User: The target is 50S ribosomal protein L30 from Candidatus Woesearchaeota.

Target sequence: MAKKQKAQDQQVVGEDSTLKELRQKITDNKVVLGTERVLKALREQAVERVLVARNCPDQIRNDLVHYAALVNIPIITLGLNNEELGVFCKKNFFVSVLATQ

Starting binder, the first template: DDEDEEDEEEEIEELEEQYDNLEDNYEQFEENFRDDGLFDEDIKEFKKLFNQFKSEFKRFKKHNKPRKEFLKLFDELQELAKEIMREFRRLQQ

Predicted starting complex, target first:
Amino acid sequence: MAKKQKAQDQQVVGEDSTLKELRQKITDNKVVLGTERVLKALREQAVERVLVARNCPDQIRNDLVHYAALVNIPIITLGLNNEELGVFCKKNFFVSVLATQ
Amino acid sequence: DDEDEEDEEEEIEELEEQYDNLEDNYEQFEENFRDDGLFDEDIKEFKKLFNQFKSEFKRFKKHNKPRKEFLKLFDELQELAKEIMREFRRLQQ
């Protein structure tokens, strides 16, 4: 019962214009998906923004906050969960973390 | 022959992307297990499938092989990834 009406909370930050910008970046092939790939891109200073799913694991989020701060890159939490973000990116896996370039 | 090398590089990159994201997915479910009390058997099956994928992918990357064998192993890894994702979807419901 508790899971039946878990809020698919669309009120978490960054819904409208951020998703439109993300769609364009996906079309332009300027997106990196996955924590290891995003961390590598951050080390190479090749990241515009980091975007995370609403249900991104705390451990992953904490690592991202640490490394993104070192290079002054913003982290934005999307209202989508990792399944929805995977569909948005047109992938056959869930996406918890991505970066635009 | 050069075309085959470019195709294999792309296929390896695809698997690496899948691998990285499956690790993120697994971490998410492991964190939920700690909080929501999912059964150990459910997480054990995930661990089994993911460890199999990880092991086979490492062997796949290390081994130089004819194109036919490469494609067979690539397809097997793709099928395993599909199986892993069916489990993630089932448990996330």

All structures and binding outcomes here are computed, not measured.

If the template acquires Glu27→Arg + Met85→Phe + Arg89→Trp, which way does binding move? Glu27 touches target Pro57 and Ile60, Met85 target Phe93 and Phe94, and Arg89 target Phe94.

Model: Sharply downward, most likely. Arg27 pairs with target Asp63, Phe85 keeps only Phe94, and Trp89 moves to Asn55. The binder shifts and its Asn21 loses its backbone hydrogen bonds to the target, perhaps because the bulkier residues fit poorly.

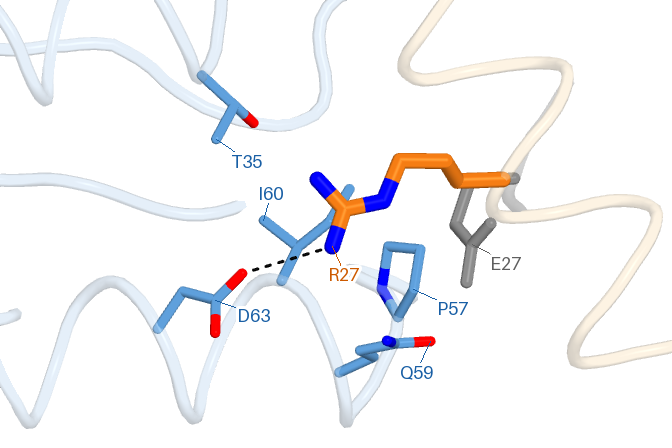
Glu27→Arg near target Pro57, Ile60 and Asp63, with the old side chain gray, the new one orange and target residues blue. Dashes in these pictures mark polar contacts in a single prediction; only those that persist from model to model count as bonds in the text.

User: Tell me what Glu17→Lys + Glu31→Gln + Gln78→Thr does to affinity. Glu17 touches target Arg37 and Phe93 and pairs with Lys91. Glu31 meets target Pro57 and Asp58, and Gln78 grazes target Asn92.

Model: It greatly lowers predicted affinity, leaving no reliable placement. Lysine beside target Arg37 and Lys91 plausibly turns attraction into repulsion.

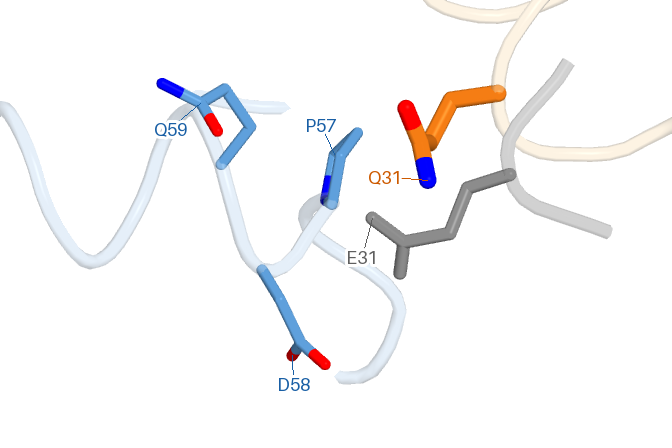
Glu31→Gln near target Pro57 and Asp58, overlaid on the template's pose.

User: Is binding lost with Glu17→Asp + Asn25→Ser + Gln28→Arg? Glu17 pairs with target Lys91, Asn25 touches target Phe94, and Gln28 meets target Pro57 and Asn82.

Model: Yes, predicted binding falls steeply, with no dependable pose. Aspartate keeps the charge but may lack the reach, though either other edit could be responsible.

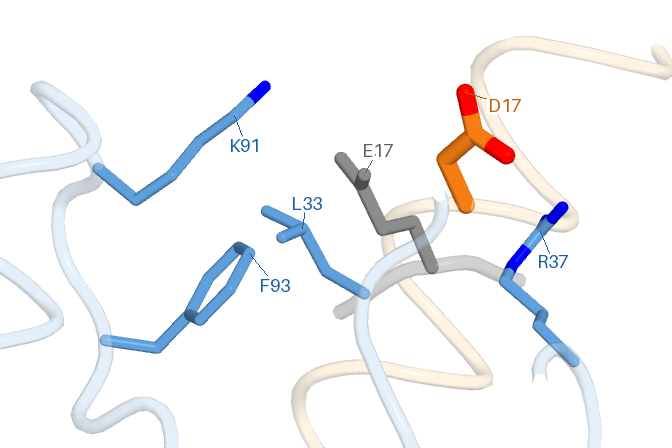
Glu17→Asp near target Arg37 and Lys91, overlaid on the template's pose.

User: Where does binding go with Asp1→Ser + Asp24→Glu + Glu27→Val? Asp1 has no lasting contact, Asp24 hydrogen-bonds to target Thr35 and touches Ile60, and Glu27 lies against target Pro57 and Ile60.

Model: Upward, most likely, and this variant becomes the template. Glu24 keeps the bonds to target Thr35, while Ser1 and Val27 make no stable contact. Binder Leu22 now reaches target Phe93. Removing a charge beside nonpolar Pro57 and Ile60 may help, but no edit is isolated.

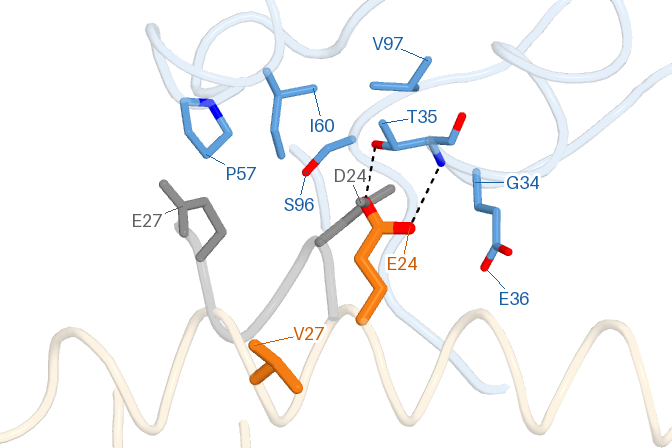
Asp24→Glu + Glu27→Val near target Thr35, Pro57 and Ile60.

User: What does Glu17→Ser + Leu22→Ala + Glu24→Ala do to affinity? Glu17 pairs with target Lys91, Leu22 touches target Phe93, and Glu24 bonds to target Thr35.

Model: It lowers predicted affinity severely, and the placement becomes uncertain. These small side chains probably give up the salt bridge, hydrogen bonds and nonpolar contact together.

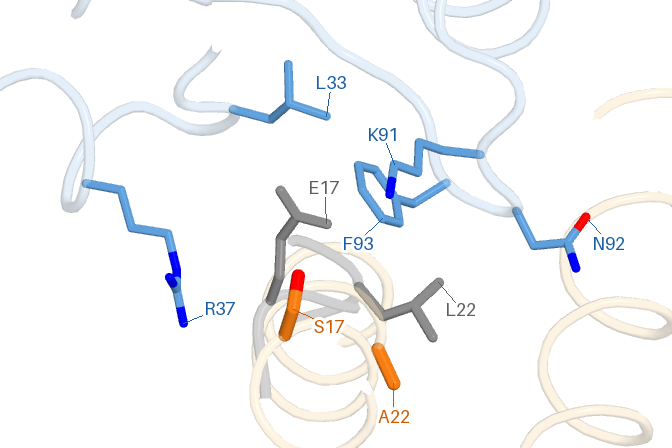
Glu17→Ser + Leu22→Ala near target Lys91 and Phe93, overlaid on the template's pose.

User: Is binding lost with Glu17→Pro + Ala81→Gln + Phe88→Trp? Glu17 meets target Lys91 and Phe93, Ala81 brushes target Asn92, and Phe88 rests against target Phe94.

Model: Yes, modelled binding drops heavily, without a trustworthy pose. Proline removes the charge and may kink the first helix, while the larger residues could crowd the third.

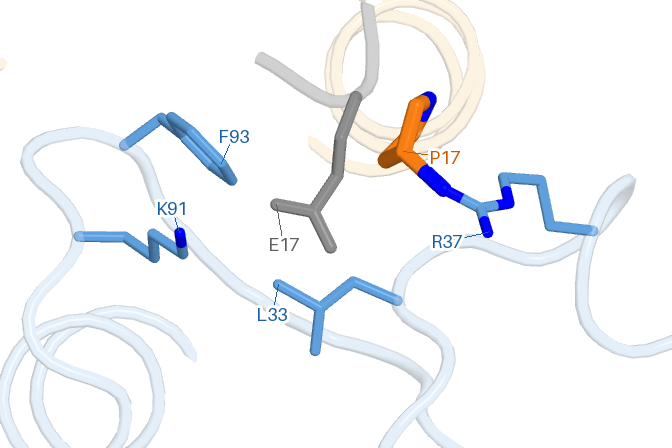
Glu17→Pro near target Arg37, Lys91 and Phe93.

User: Suppose the template takes Glu24→Asn + Arg89→Asn + Gln92→Ile. Which way does binding move? Glu24 bonds to target Thr35, Arg89 touches target Glu83 and Phe94, and Gln92 skims that same phenylalanine.

Model: Far downward, most likely, with no clear binding position. Aspartate and glutamate both bond to Thr35 from binder position 24, so neutral asparagine may be too weak an acceptor. Losing Arg89 could also matter.

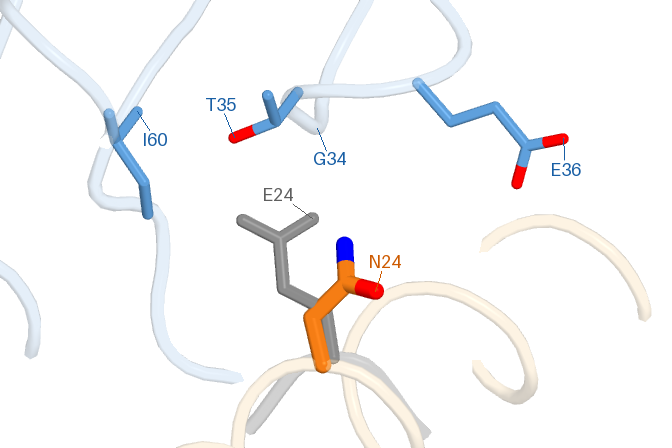
Glu24→Asn near target Thr35 and Ile60, overlaid on the template's pose.

User: Tell me how Glu13→Lys + Gln18→Thr + Phe88→Asn affects affinity. Glu13 pairs with target Arg37, Gln18 touches target Phe93, and Phe88 target Phe94.

Model: It lowers predicted affinity. Thr18 still meets Phe93, but Lys13 only grazes Arg37, Asn88 loses contact, and the binder shifts. The missing salt bridge and aromatic contact are plausible causes.

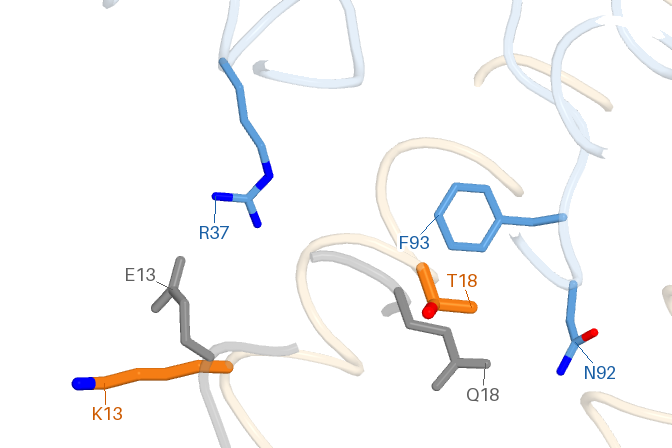
Gln18→Thr + Glu13→Lys near target Arg37 and Phe93.

User: Is binding lost with Leu22→Val + Gln28→Tyr + Lys82→Asn? Leu22 touches target Phe93, Gln28 brushes target Pro57 and Ile60, and Lys82 brushes target Asn92.

Model: Yes, a large decline is predicted. Val22 loses contact, Tyr28 lies against target Asn55 and Pro57, and the binder's Asn82 grazes target Phe94. The bulky tyrosine may drive the accompanying shift, in which binder Asp20 loses its salt bridge to target Arg37.

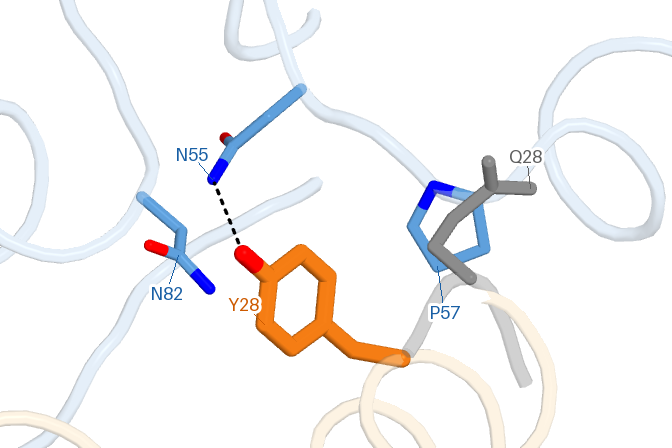
Gln28→Tyr near target Asn55 and Pro57, with the old binder overlaid on the new pose.

User: Which direction does binding take with Glu17→Asp + Gln18→Asn + Glu24→Ala? Glu17 pairs with target Lys91, Gln18 touches target Phe93, and Glu24 bonds to target Thr35.

Model: Steeply downward, most likely, and no pose is convincing. All three side chains shorten, which may put their partners out of reach, and alanine has no group to bond with Thr35.

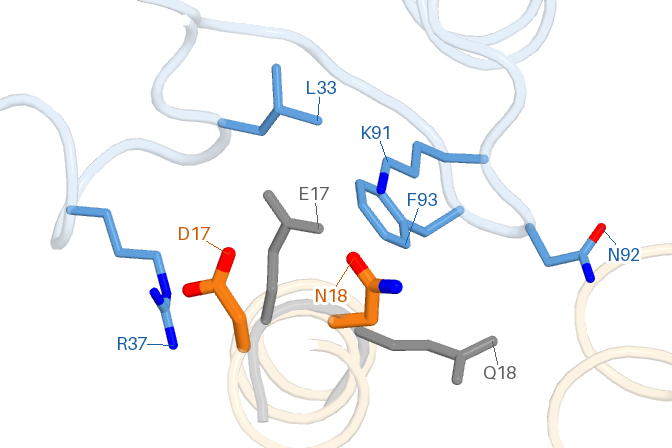
Glu17→Asp + Gln18→Asn near target Lys91 and Phe93, overlaid on the template's pose.

User: What does Asp20→Glu + Asn21→Ser + Leu22→Val do to affinity? Asp20 pairs with target Arg37, Asn21 bonds to the backbone of target Leu33 and Gly34, and both Asn21 and Leu22 touch target Phe93.

Model: It raises predicted affinity, giving a new template. The binder shifts, and Glu20 hydrogen-bonds to the backbone of target Thr35, Glu36 and Arg37. Ser21 keeps Phe93 and bonds to the Phe94 backbone, while Val22 loses contact. Glutamate's extra reach probably lets it cap the start of that target helix, where exposed backbone NH groups welcome a negative charge. The smaller serine may make room.

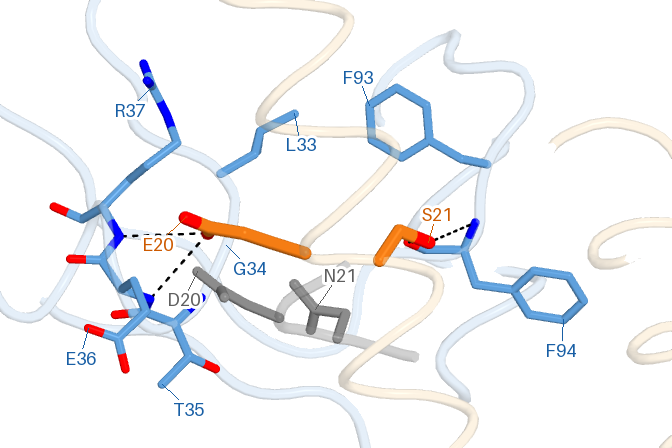
Asp20→Glu + Asn21→Ser near target Thr35, Glu36, Arg37 and Phe94, with the old binder overlaid on the new pose.

User: Is binding lost with Gln28→Leu + Phe33→Leu + Ile43→Leu? Gln28 now touches target Pro57 and bonds to Asn82. The other two have no lasting target contact.

Model: No, a gain is predicted, and this becomes the template. Leu28 keeps Pro57 but gives up the hydrogen bond. Leucine may suit the nonpolar proline ring, although the other edits, still out of contact, could help through the binder's own fold.

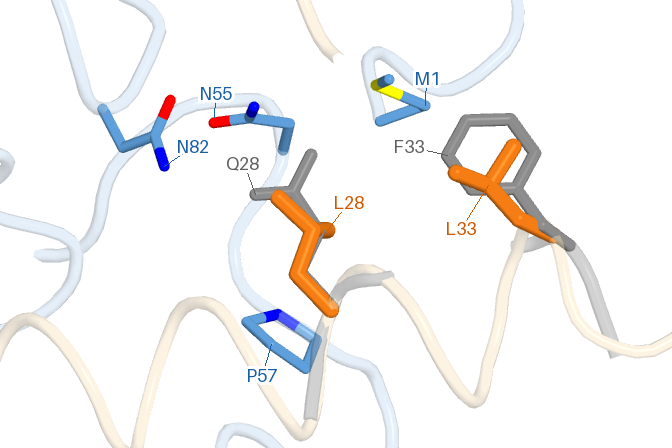
Gln28→Leu + Phe33→Leu, with target Asn55, Pro57 and Asn82.

User: If the template acquires Glu16→His + Glu17→Leu + Glu24→Arg, where does binding go? Glu16 pairs with target Arg37, Glu17 with both Arg37 and Lys91, and Glu24 bonds to target Thr35 and Ser96.

Model: Far downward, most likely. The binder adopts a different pose, with His16 and Leu17 out of contact and Arg24 bonding to target Gly79 near the like-charged Arg54. Removing these acids probably releases the first helix from its site.

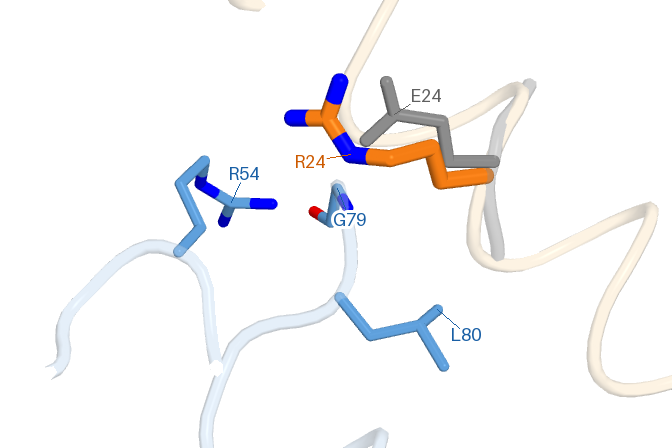
Glu24→Arg near target Arg54 and Gly79, with the old binder overlaid on the new pose.

User: Tell me what Glu8→Met + Gln18→Ile + Glu83→Lys does to affinity. Only Gln18 has a steady contact, with target Phe93.

Model: It leaves predicted affinity about unchanged, so the template stays. Ile18 also touches Phe93, suggesting that this contact needs no amide. The other two remain uninvolved.

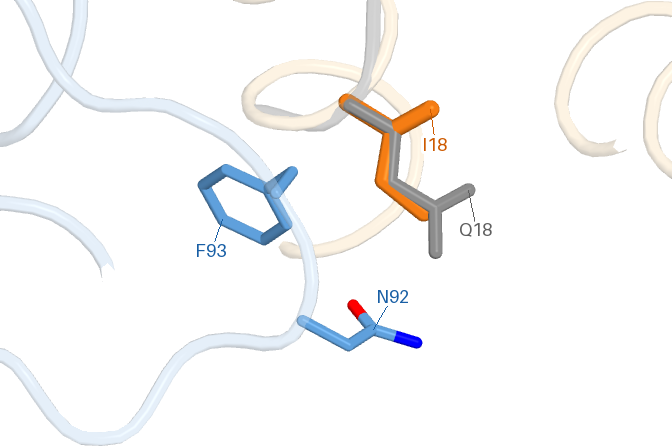
Gln18→Ile near target Asn92 and Phe93.

User: Is binding lost with Glu9→Leu + Arg34→Gly + Phe74→His? Of these, only Phe74 steadily touches the target, at Phe93.

Model: No, it's predicted to be roughly preserved, and the template stands. His74 just brushes target Asn92 and Phe93, and binder Gln78 loses its bond to the Asn92 backbone. Both contacts seem dispensable.

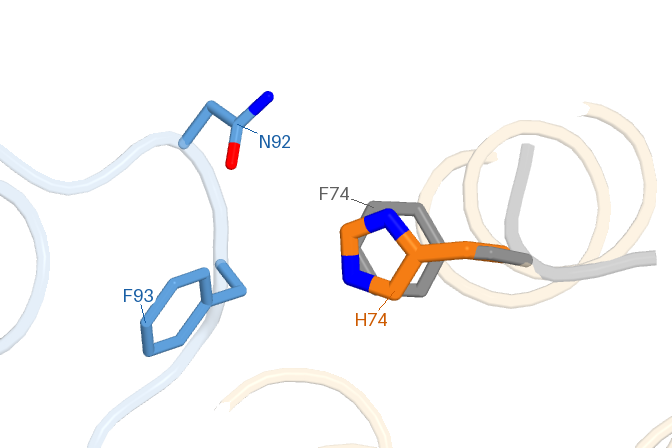
Phe74→His near target Asn92 and Phe93.

User: Which way does binding move with Asp2→Ser + Ile12→Val + Phe74→His? Again, Phe74 against target Phe93 is the only steady contact.

Model: Probably nowhere; it stays flat, and the template is kept. His74 rests against Phe93 this time, and binder Gln78 again loses its hydrogen bond. Either ring appears adequate here.

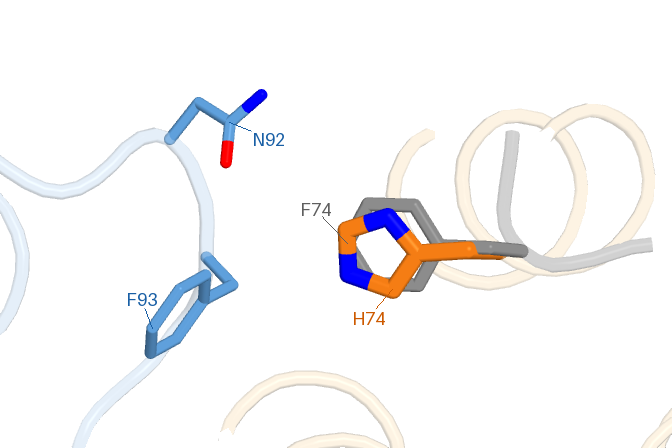
Phe74→His beside target Asn92 and Phe93.

User: What does Glu17→Ala + Phe29→Val + Arg89→Asn do to affinity? Glu17 pairs with target Arg37 and Lys91 and touches Leu33 and Phe93. Phe29 has no lasting contact, and Arg89 pairs with target Glu83.

Model: It lowers predicted affinity greatly. Ala17 keeps only Phe93, Asn89 loses contact, and binder Glu13 no longer pairs with target Arg37. The lost salt bridges are the likeliest cause, though Val29 might also loosen the fold.

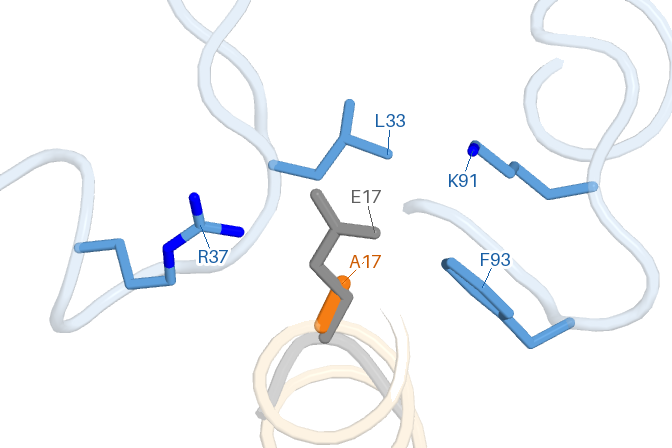
Glu17→Ala near target Arg37, Lys91 and Phe93.

User: Is binding lost with Glu20→His + Asn32→Asp + Gln78→Ile? Glu20 bonds to the backbone of target Thr35 through Arg37, Asn32 has no steady contact, and Gln78 meets target Asn92, Phe93 and Phe94.

Model: Yes, predicted binding declines sharply. His20 merely touches target Glu36, Ile78 keeps only Phe93, and binder Glu24 loses target Ser96. The bond from binder position 78 to Asn92 seems expendable in other variants, which points toward the lost helix cap.

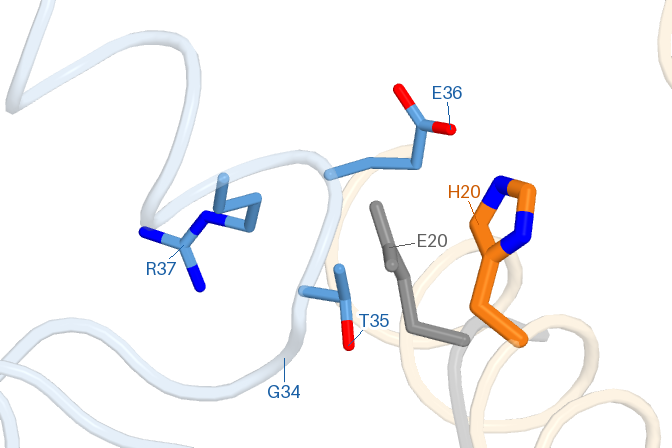
Glu20→His near target Thr35, Glu36 and Arg37.

User: Which design is best overall, and what does this target want?

Model: The best is the current template, predicted to bind far better than the start. It carries Asp1→Ser + Asp20→Glu + Asn21→Ser + Leu22→Val + Asp24→Glu + Glu27→Val + Gln28→Leu + Phe33→Leu + Ile43→Leu.

Final sequence: SDEDEEDEEEEIEELEEQYESVEENYVLFEENLRDDGLFDEDLKEFKKLFNQFKSEFKRFKKHNKPRKEFLKLFDELQELAKEIMREFRRLQQ

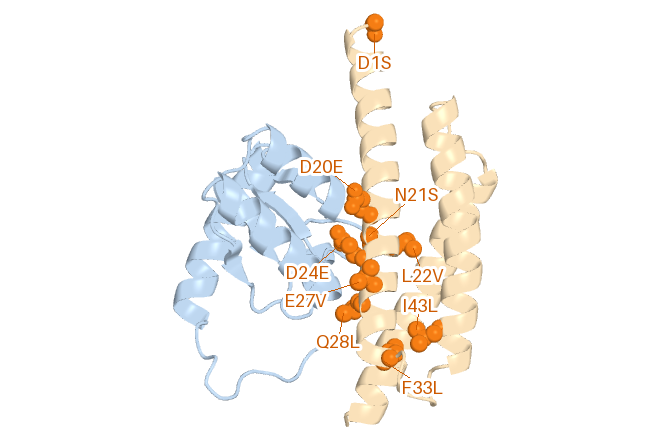
The whole final complex, with the target pale blue, the binder pale orange and side chains changed from the start as orange spheres.

The predictions favor glutamates along the binder's first helix. Glu17 bridges target Arg37 and Lys91, supported by Glu13, Glu14 and Glu16. Glu20 caps the target helix starting at Thr35, and Glu24 bonds to target Thr35 and Ser96.

They also favor a small Ser21 beside target Phe93 and Phe94, with modest nonpolar side chains, Val27 and Leu28, at target Pro57. The binder's third helix covers those phenylalanines and pairs Arg89 with target Glu83. Binder positions 18 and 74 tolerate some variety.

The predictions argue against shortening, neutralizing or reversing the acids at binder positions 17, 20 and 24, and more tentatively against bulky residues at 27 and 28 or replacing Arg89. Because the edits come in groups, each single-position preference remains an inference.